Fitting a minibinder to an ArnR1-like domain

How does a binder cover a surface where oily and polar side chains sit side by side? Burying the oily ones is generally favorable, but polar groups that lose their water need new partners. This is the problem posed by a largely helical site on an ArnR1-like winged helix-turn-helix domain-containing protein from Opitutae. All structures and binding effects described here are predicted rather than measured.

The target sequence, possibly one domain of the protein, is: MTPQKSQLAFQLKTLFMGSDGTIPESYARTVDKKQLAAWIKEGLIAHRRAEKLYALTPKGEARIK

The starting minibinder, 88 residues long, is: SLREAEAIVARAIRELEKLPAEGITPHVAVEAVQNAVQEVTKLGGVSLQDQKRLFKDFLDFIYRISNVPKSFLDRLGQNVVDYLEDLQ

Here is the predicted structure of the unmutated complex.
């Protein structure tokens, strides 16, 4: 198991813990902005700007299962 | 070292102690634990067993000073253990 893959899974899993797969934008304020952008670019989360939410994608859900 | 890891958790505890019990929401607990785990694992030089004990004690503390459900904190704890084991 690679440390980077384990860290990614841990961060995503705990960030969305207890949610329905969506979180308010404010919850991600503590996440490093470069990391957040990378998750979006990789397609792990989607930024729903009109709703002010971040949502796990199916790819993101599979990564943290 | 273990001493440095204990200092990291002690600082996290002091920050949480500034909040009333209702201010320590599940998300606040997640942030505090996630940050402490990142700092301790980045530090290095702490055995798996010592890390598990340290974070178990931290989660027990959060339970005692907050209204966060035990089941939520248990799931958070399992995520931490799984992560620490994956790093080995």
């Amino acid at each position: 198991m690679t440390p980077q893959k384990s860290q990614l899974a841990f961060q995503l899993k705990t960030l969305f813990m207890g949610s329905d797969g969506t979180i308010p934008e404010s919850y991600a304020r503590t996440v490093d902005k470069k990391q957040l952008a990378a998750w979006i670019k990789e397609g792990l989360i989607a930024h729903r700007r009109a709703e002010k939410l971040y949502a796990l994608t199916p790819k993101g859900e599979a990564r943290i299962k | 070292s273990l001493r440095e890891a204990e200092a990291i958790v002690a600082r996290a505890i002091r920050e949480l102690e500034k909040l009333p019990a209702e201010g320590i929401t599940p998300h606040v607990a997640v942030e505090a634990v996630q940050n402490a785990v990142q700092e301790v694992t980045k530090l290095g030089g702490v055995s798996l067993q010592d890390q598990k004990r340290l974070f178990k004690d931290f989660l027990d503390f959060i339970y005692r000073i907050s209204n966060v459900p035990k089941s939520f904190l248990d799931r958070l704890g399992q995520n931490v253990v799984d992560y620490l084991e994956d790093l080995q």

Two binder helices face the site. On helix 2, His27, Val30, Glu31 and Val37 rest against target Tyr27, Thr14, Thr30 and Phe10, respectively. Binder Gln34 also touches target Phe10, and hydrogen bonds to target Thr14 and the Gln11 backbone.

On helix 4, Phe72 meets target Met17, Leu76 spans target Thr14 and Met17, and Asn79 lies against target Phe10, Lys13 and Thr14, hydrogen bonding to the lysine. Farther along, Val80 touches target Phe10, Tyr83 covers target Ser6, Gln7 and Phe10, and Leu87 reaches target Pro3.

Each trial mutates the parent, meaning the best binder so far, and is judged against it.

Is this binder improved by mutating histidine 27 to tryptophan, glutamine 34 to glutamate and leucine 87 to phenylalanine? It appears not; predicted binding worsens. No reliable bound arrangement emerges. Glutamate cannot donate hydrogen bonds as glutamine does, which may matter beside target Gln11 and Thr14, but either larger ring could also be responsible.

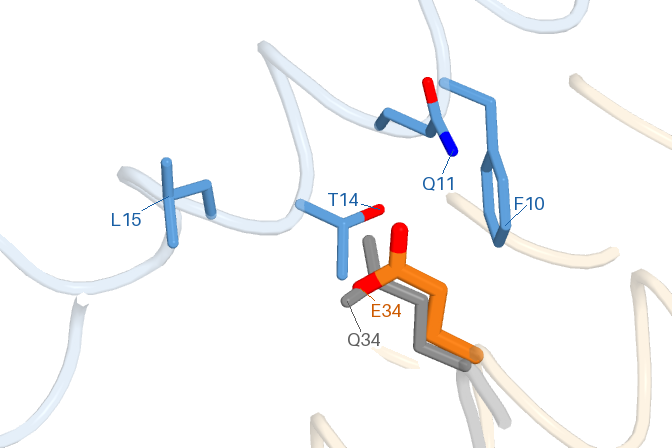
Glutamine 34 to glutamate, with the old side chain gray, the new one orange, and target Phe10, Gln11, Thr14 and Leu15 blue. Each close-up shows one of several predicted models, with close polar atoms joined by dashes; only those that persist from model to model count as bonds in the text.

A variant with histidine 27 to phenylalanine and tyrosine 83 to tryptophan binds about as well as the parent: true or false? True, by prediction. Tryptophan still covers target Ser6, Gln7 and Phe10, while phenylalanine leaves target Tyr27 and only grazes Thr30. Binder Gln34 loses its hydrogen bonds, but binder Asn79 gains one to target Thr14, so losses and gains may cancel. The parent stays.

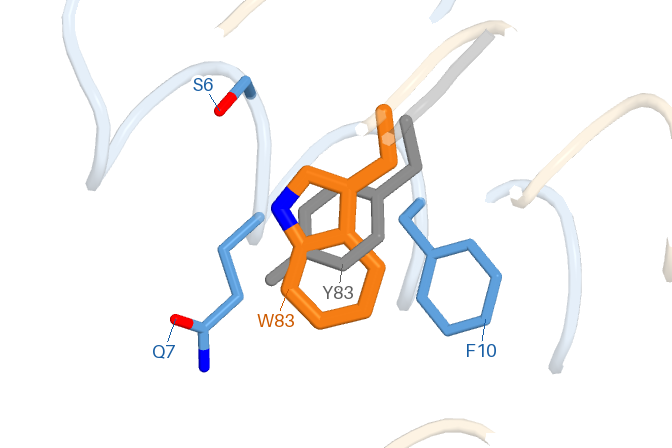
Tyrosine 83 to tryptophan, beside target Ser6, Gln7 and Phe10.

Is valine 80 to glutamate, together with aspartate 82 to proline, harmful or helpful? Harmful, the prediction suggests. The variant cannot be placed confidently on the target. A charge replaces an oily contact with target Phe10, and proline may disrupt helix 4 where aspartate only brushes target Lys13. Either could explain the loss.

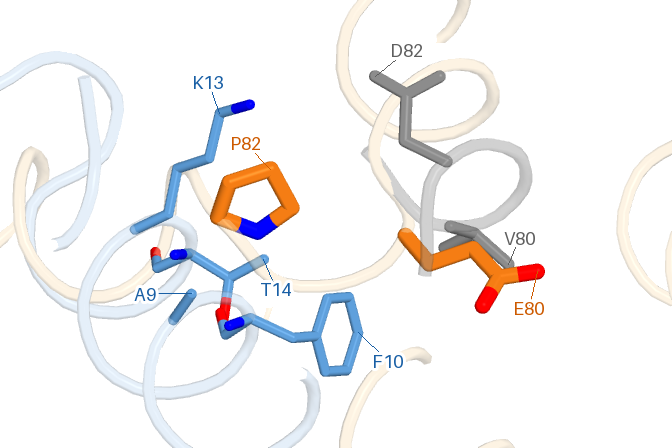
Valine 80 to glutamate and aspartate 82 to proline, laid onto the parent's pose near target Ala9, Phe10, Lys13 and Thr14.

Does valine 80 to tryptophan alone improve the binder? It appears not; computed binding worsens. The pose is uncertain, but since tryptophan is also hydrophobic, the likely trouble is its bulk in the space valine fills against target Phe10.

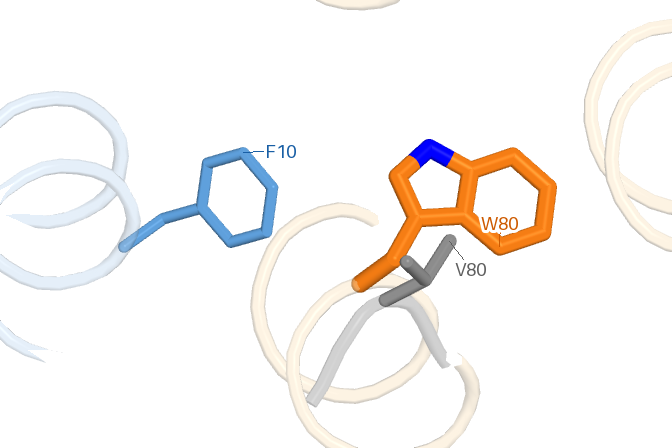
Valine 80 to tryptophan, beside target Phe10.

Glutamate 31 to aspartate leaves binding about equal: true or false? True, as modelled. The shorter acid keeps the contact with target Thr30 and adds a hydrogen bond to it. Such a bond may merely replace one to water, and the mutation is not kept.

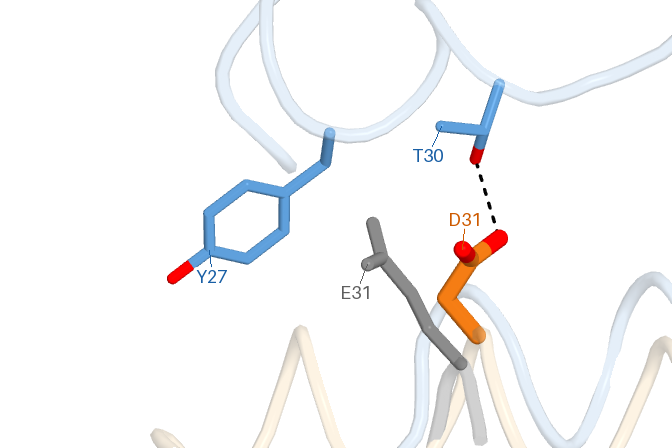
Glutamate 31 to aspartate, near target Tyr27 and Thr30.

Is glycine 23 to aspartate harmful or helpful? Neither, according to the prediction. This loop position has no lasting contact with the target before or after, which probably explains the indifference.

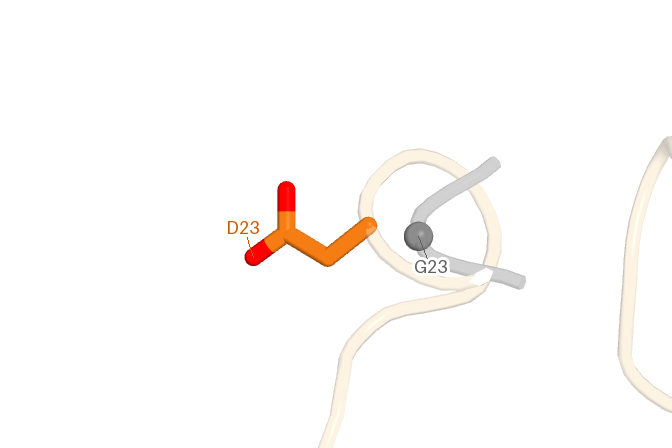
Glycine 23 to aspartate, with no target residue near enough to draw.

Is the binder improved by histidine 27 to phenylalanine with valine 80 to leucine? It appears not; predicted binding falls. No dependable pose is found. Phenylalanine at binder position 27 is tolerated in an earlier pairing, so suspicion falls on leucine crowding target Phe10, although this trial does not isolate it.

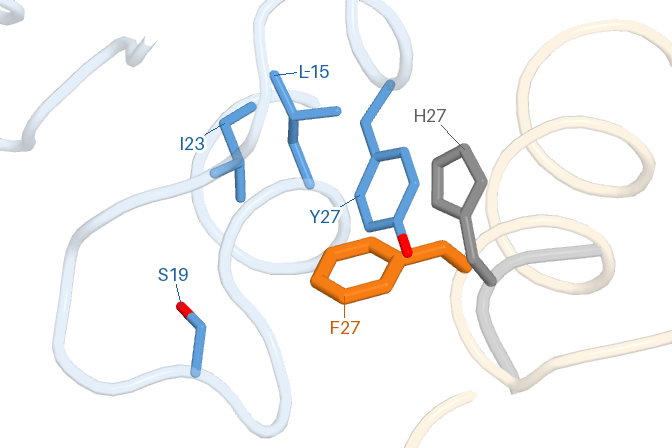
Histidine 27 to phenylalanine, near target Leu15, Ser19, Ile23 and Tyr27.

The glutamate 31 to valine variant and the parent bind about equally: true or false? True, the prediction says. Valine rests on target Thr30 as glutamate does, suggesting that this contact needs no charge. The starting design remains the parent.

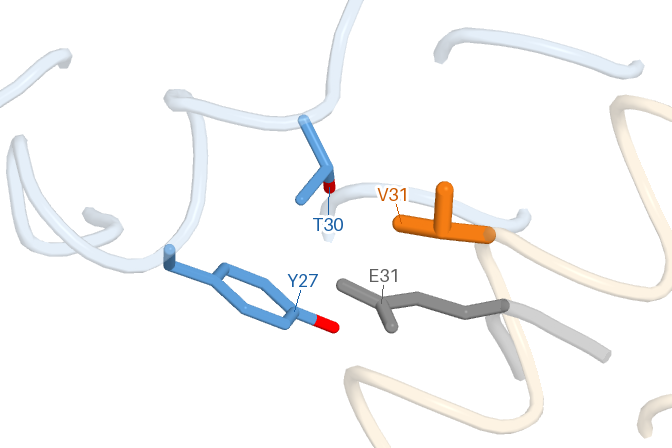
Glutamate 31 to valine, near target Tyr27 and Thr30.

Is histidine 27 to methionine, paired with glutamine 34 to isoleucine, harmful or helpful? Neither, as computed. Methionine keeps the contact with target Tyr27. Isoleucine gives up glutamine's hydrogen bonds but lies against target Phe10 and Thr14, and binder Asn79 now bonds to that threonine, perhaps compensating. Neither mutation is kept.

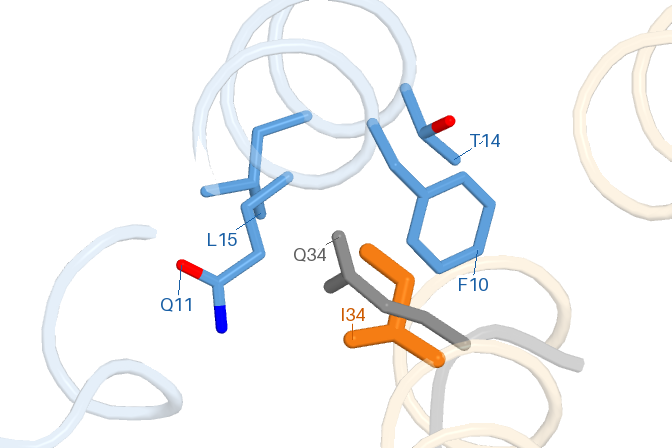
Glutamine 34 to isoleucine, among target Phe10, Gln11, Thr14 and Leu15.

Is the binder improved by glutamate 31 to methionine and glutamine 38 to isoleucine? It appears so, and the predicted gain is large. Methionine stays against target Thr30. On the same helix, isoleucine settles onto target Gln7 and Gln11, which glutamine hardly reaches. Binder His27 also gains a hydrogen bond to target Thr30, and binder Gln34 now leans on target Gln11. Even polar side chains have carbon stems that can be covered, which may be the benefit here, though neither mutation is tested alone. This variant becomes the parent.

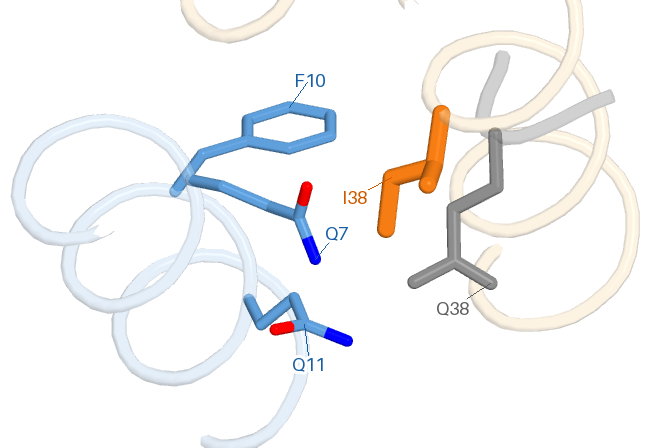
Glutamine 38 to isoleucine, beside target Gln7, Phe10 and Gln11.

Valine 37 to alanine leaves binding about unchanged: true or false? False; the variant is predicted to bind better. Both side chains touch target Phe10, so the contacts alone do not explain the gain. Perhaps the smaller one lets helix 2 sit more comfortably around the ring. Alanine is carried forward.

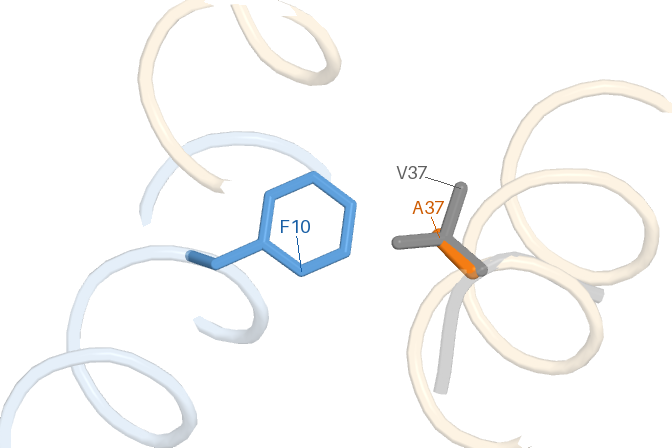
Valine 37 to alanine, beside target Phe10.

Is the combination of phenylalanine 72 to tyrosine, leucine 76 to lysine and aspartate 86 to glutamate harmful or helpful? Very harmful, by prediction. There is no trustworthy pose to inspect. The first two mutations bring a hydroxyl and a charge to the oily patch that meets target Met17, a plausible cost. The third alters a residue that only skims target Ser6.

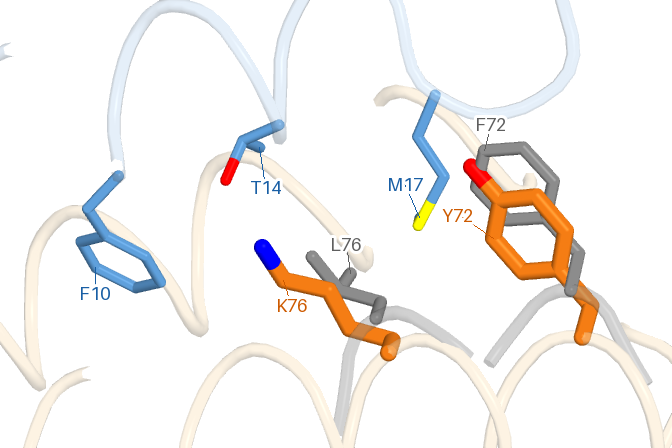
Leucine 76 to lysine and phenylalanine 72 to tyrosine, near target Phe10, Thr14 and Met17.

Do isoleucine 38 to glutamine and leucine 76 to methionine improve the binder? It appears not; modelled binding worsens sharply. Glutamine touches and hydrogen bonds to target Gln7, but loses isoleucine's contacts with target Phe10 and Gln11. Methionine keeps target Met17 and lets go of Thr14. The new bond seems a poor trade for the packing lost at the two positions.

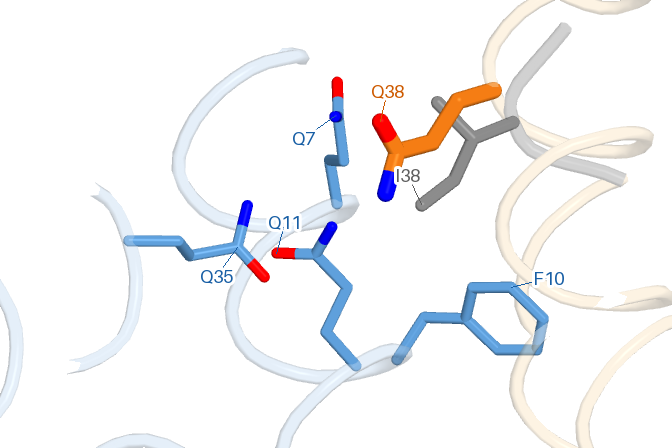
Isoleucine 38 to glutamine, near target Gln7, Phe10, Gln11 and Gln35.

A variant with isoleucine 8 to valine, asparagine 79 to serine and tyrosine 83 to phenylalanine roughly matches the parent: true or false? False; it is predicted to bind better. Position 8, on helix 1, makes no steady target contact either way. Serine touches target Phe10 and Lys13, where the parent's asparagine touches Lys13 and Thr14. Phenylalanine keeps tyrosine's partners, and binder Leu76 loses target Met17. These shifts single out no cause, and all three mutations pass into the new parent.

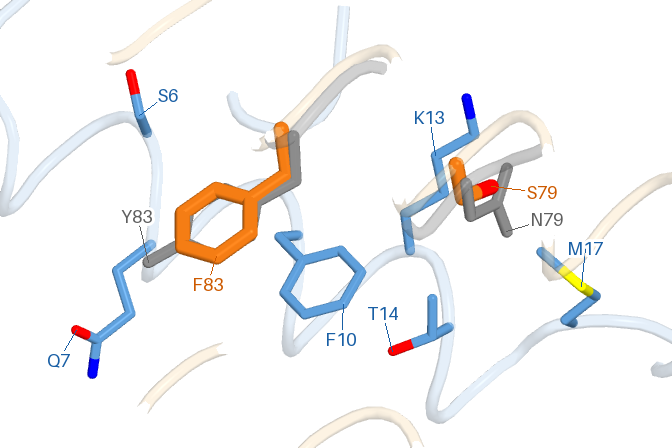
Tyrosine 83 to phenylalanine and asparagine 79 to serine, near target Ser6, Gln7, Phe10, Lys13, Thr14 and Met17.

Is proline 26 to glutamate, with phenylalanine 83 to tyrosine, harmful or helpful? Neither, the prediction suggests. Glutamate, on helix 2, just brushes target Gly18, and either ring covers target Ser6, Gln7 and Phe10. Binder Arg75 and Leu76 gain contacts with target Met17 without evident benefit. The hydroxyl at position 83 seems to matter little, unless the mutations offset each other. The parent stays.

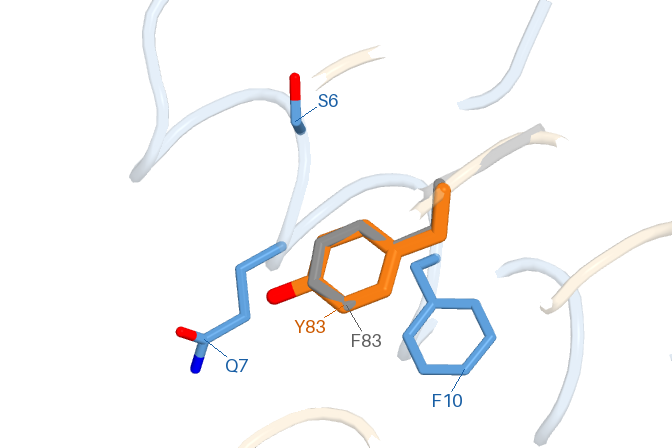
Phenylalanine 83 to tyrosine, beside target Ser6, Gln7 and Phe10.

Is the binder improved by histidine 27 to tryptophan and serine 79 to lysine? It appears not; predicted binding weakens. Tryptophan lies against target Ile23 and Tyr27 but forfeits histidine's hydrogen bonds to target Thr30 and the Tyr27 backbone. Lysine leaves target Phe10 and stretches along Lys13, Thr14 and Met17, while binder Asp82 loses its salt bridge to target Lys13. Lost bonds and neighboring positive charges may outweigh new hydrogen bonds elsewhere, to target Ser6 and the Met17 backbone.

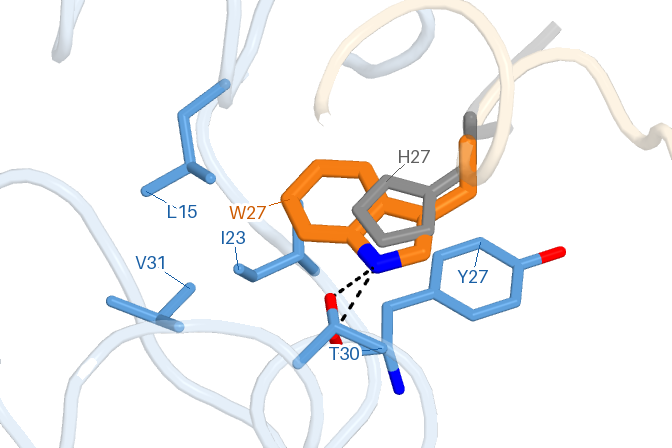
Histidine 27 to tryptophan, among target Leu15, Ile23, Tyr27, Thr30 and Val31.

Glutamine 34 to methionine plus alanine 37 to histidine leaves binding about equal: true or false? False; computed binding is far worse. The variant finds no convincing placement. Histidine may crowd target Phe10, given that alanine outperforms even valine there. Methionine also gives up glutamine's hydrogen bonding, although an earlier variant with isoleucine tolerates that loss.

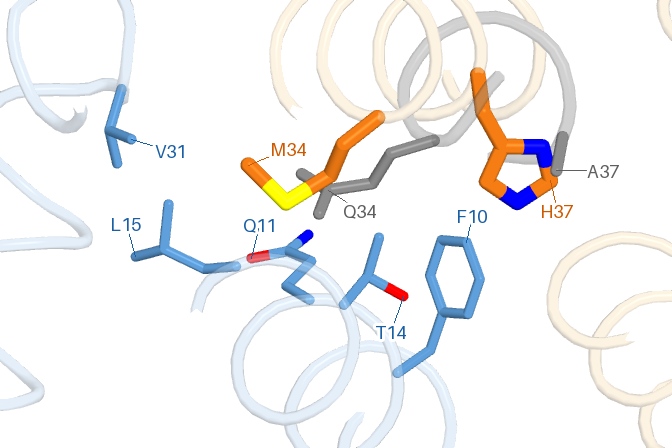
Glutamine 34 to methionine and alanine 37 to histidine, near target Phe10, Gln11, Thr14, Leu15 and Val31.

Is it harmful or helpful to mutate valine 30 to serine, phenylalanine 72 to leucine and phenylalanine 83 to threonine? Harmful, with a large predicted loss. Without a reliable pose the reason is conjecture, but each mutation shrinks a hydrophobic side chain, possibly uncovering target Thr14, Met17 and Phe10, respectively.

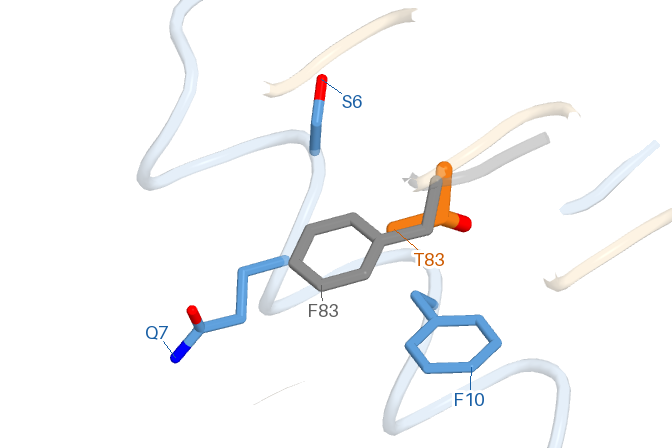
Phenylalanine 83 to threonine, beside target Ser6, Gln7 and Phe10.

The best design overall is predicted to bind far better than the start, with a confidently modelled interface. It carries isoleucine 8 to valine, glutamate 31 to methionine, valine 37 to alanine, glutamine 38 to isoleucine, asparagine 79 to serine and tyrosine 83 to phenylalanine.

Its sequence is: SLREAEAVVARAIRELEKLPAEGITPHVAVMAVQNAAIEVTKLGGVSLQDQKRLFKDFLDFIYRISNVPKSFLDRLGQSVVDFLEDLQ

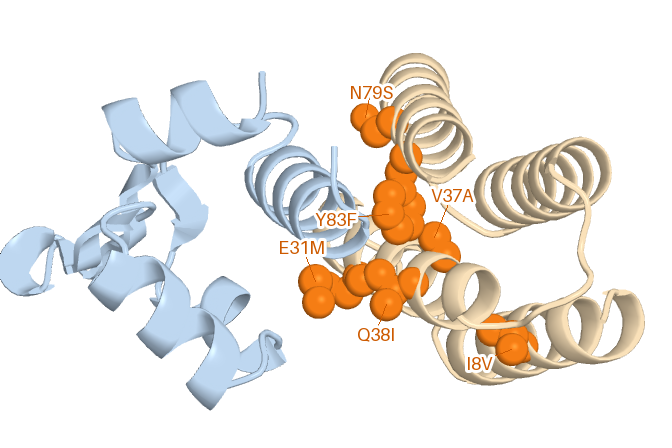
The final complex, with the target pale blue, the binder pale orange and side chains that differ from the start as orange spheres.

What, then, does this target want? The predictions favor a close, mostly hydrophobic fit around target Phe10, built from binder helices 2 and 4. That means a small residue at binder position 37, valine at 80 and an aromatic ring at 83, with isoleucine at 38 extending the cover over target Gln7 and Gln11. Binder Met31 and Ser79 suit this arrangement, though like Ile38 they earn their places only alongside other mutations.

Around that center, the favored design keeps oily binder Val30 and Leu76 on target Thr14, binder Phe72 on target Met17, and binder Leu87 on target Pro3. Its polar links run from binder His27 to target Tyr27 and Thr30, from binder Gln34 to target Gln11 and Thr14, and from binder Asp82 to target Lys13.

The predictions disfavor extra bulk at binder positions 37 and 80. On the weaker evidence of combined mutations, they also disfavor charges at 34, 76, 79 or 80, proline within helix 4, and shrinking the hydrophobic residues at 30, 72 and 83. An added hydrogen bond is no assurance of better predicted binding, especially when packing is given up with it.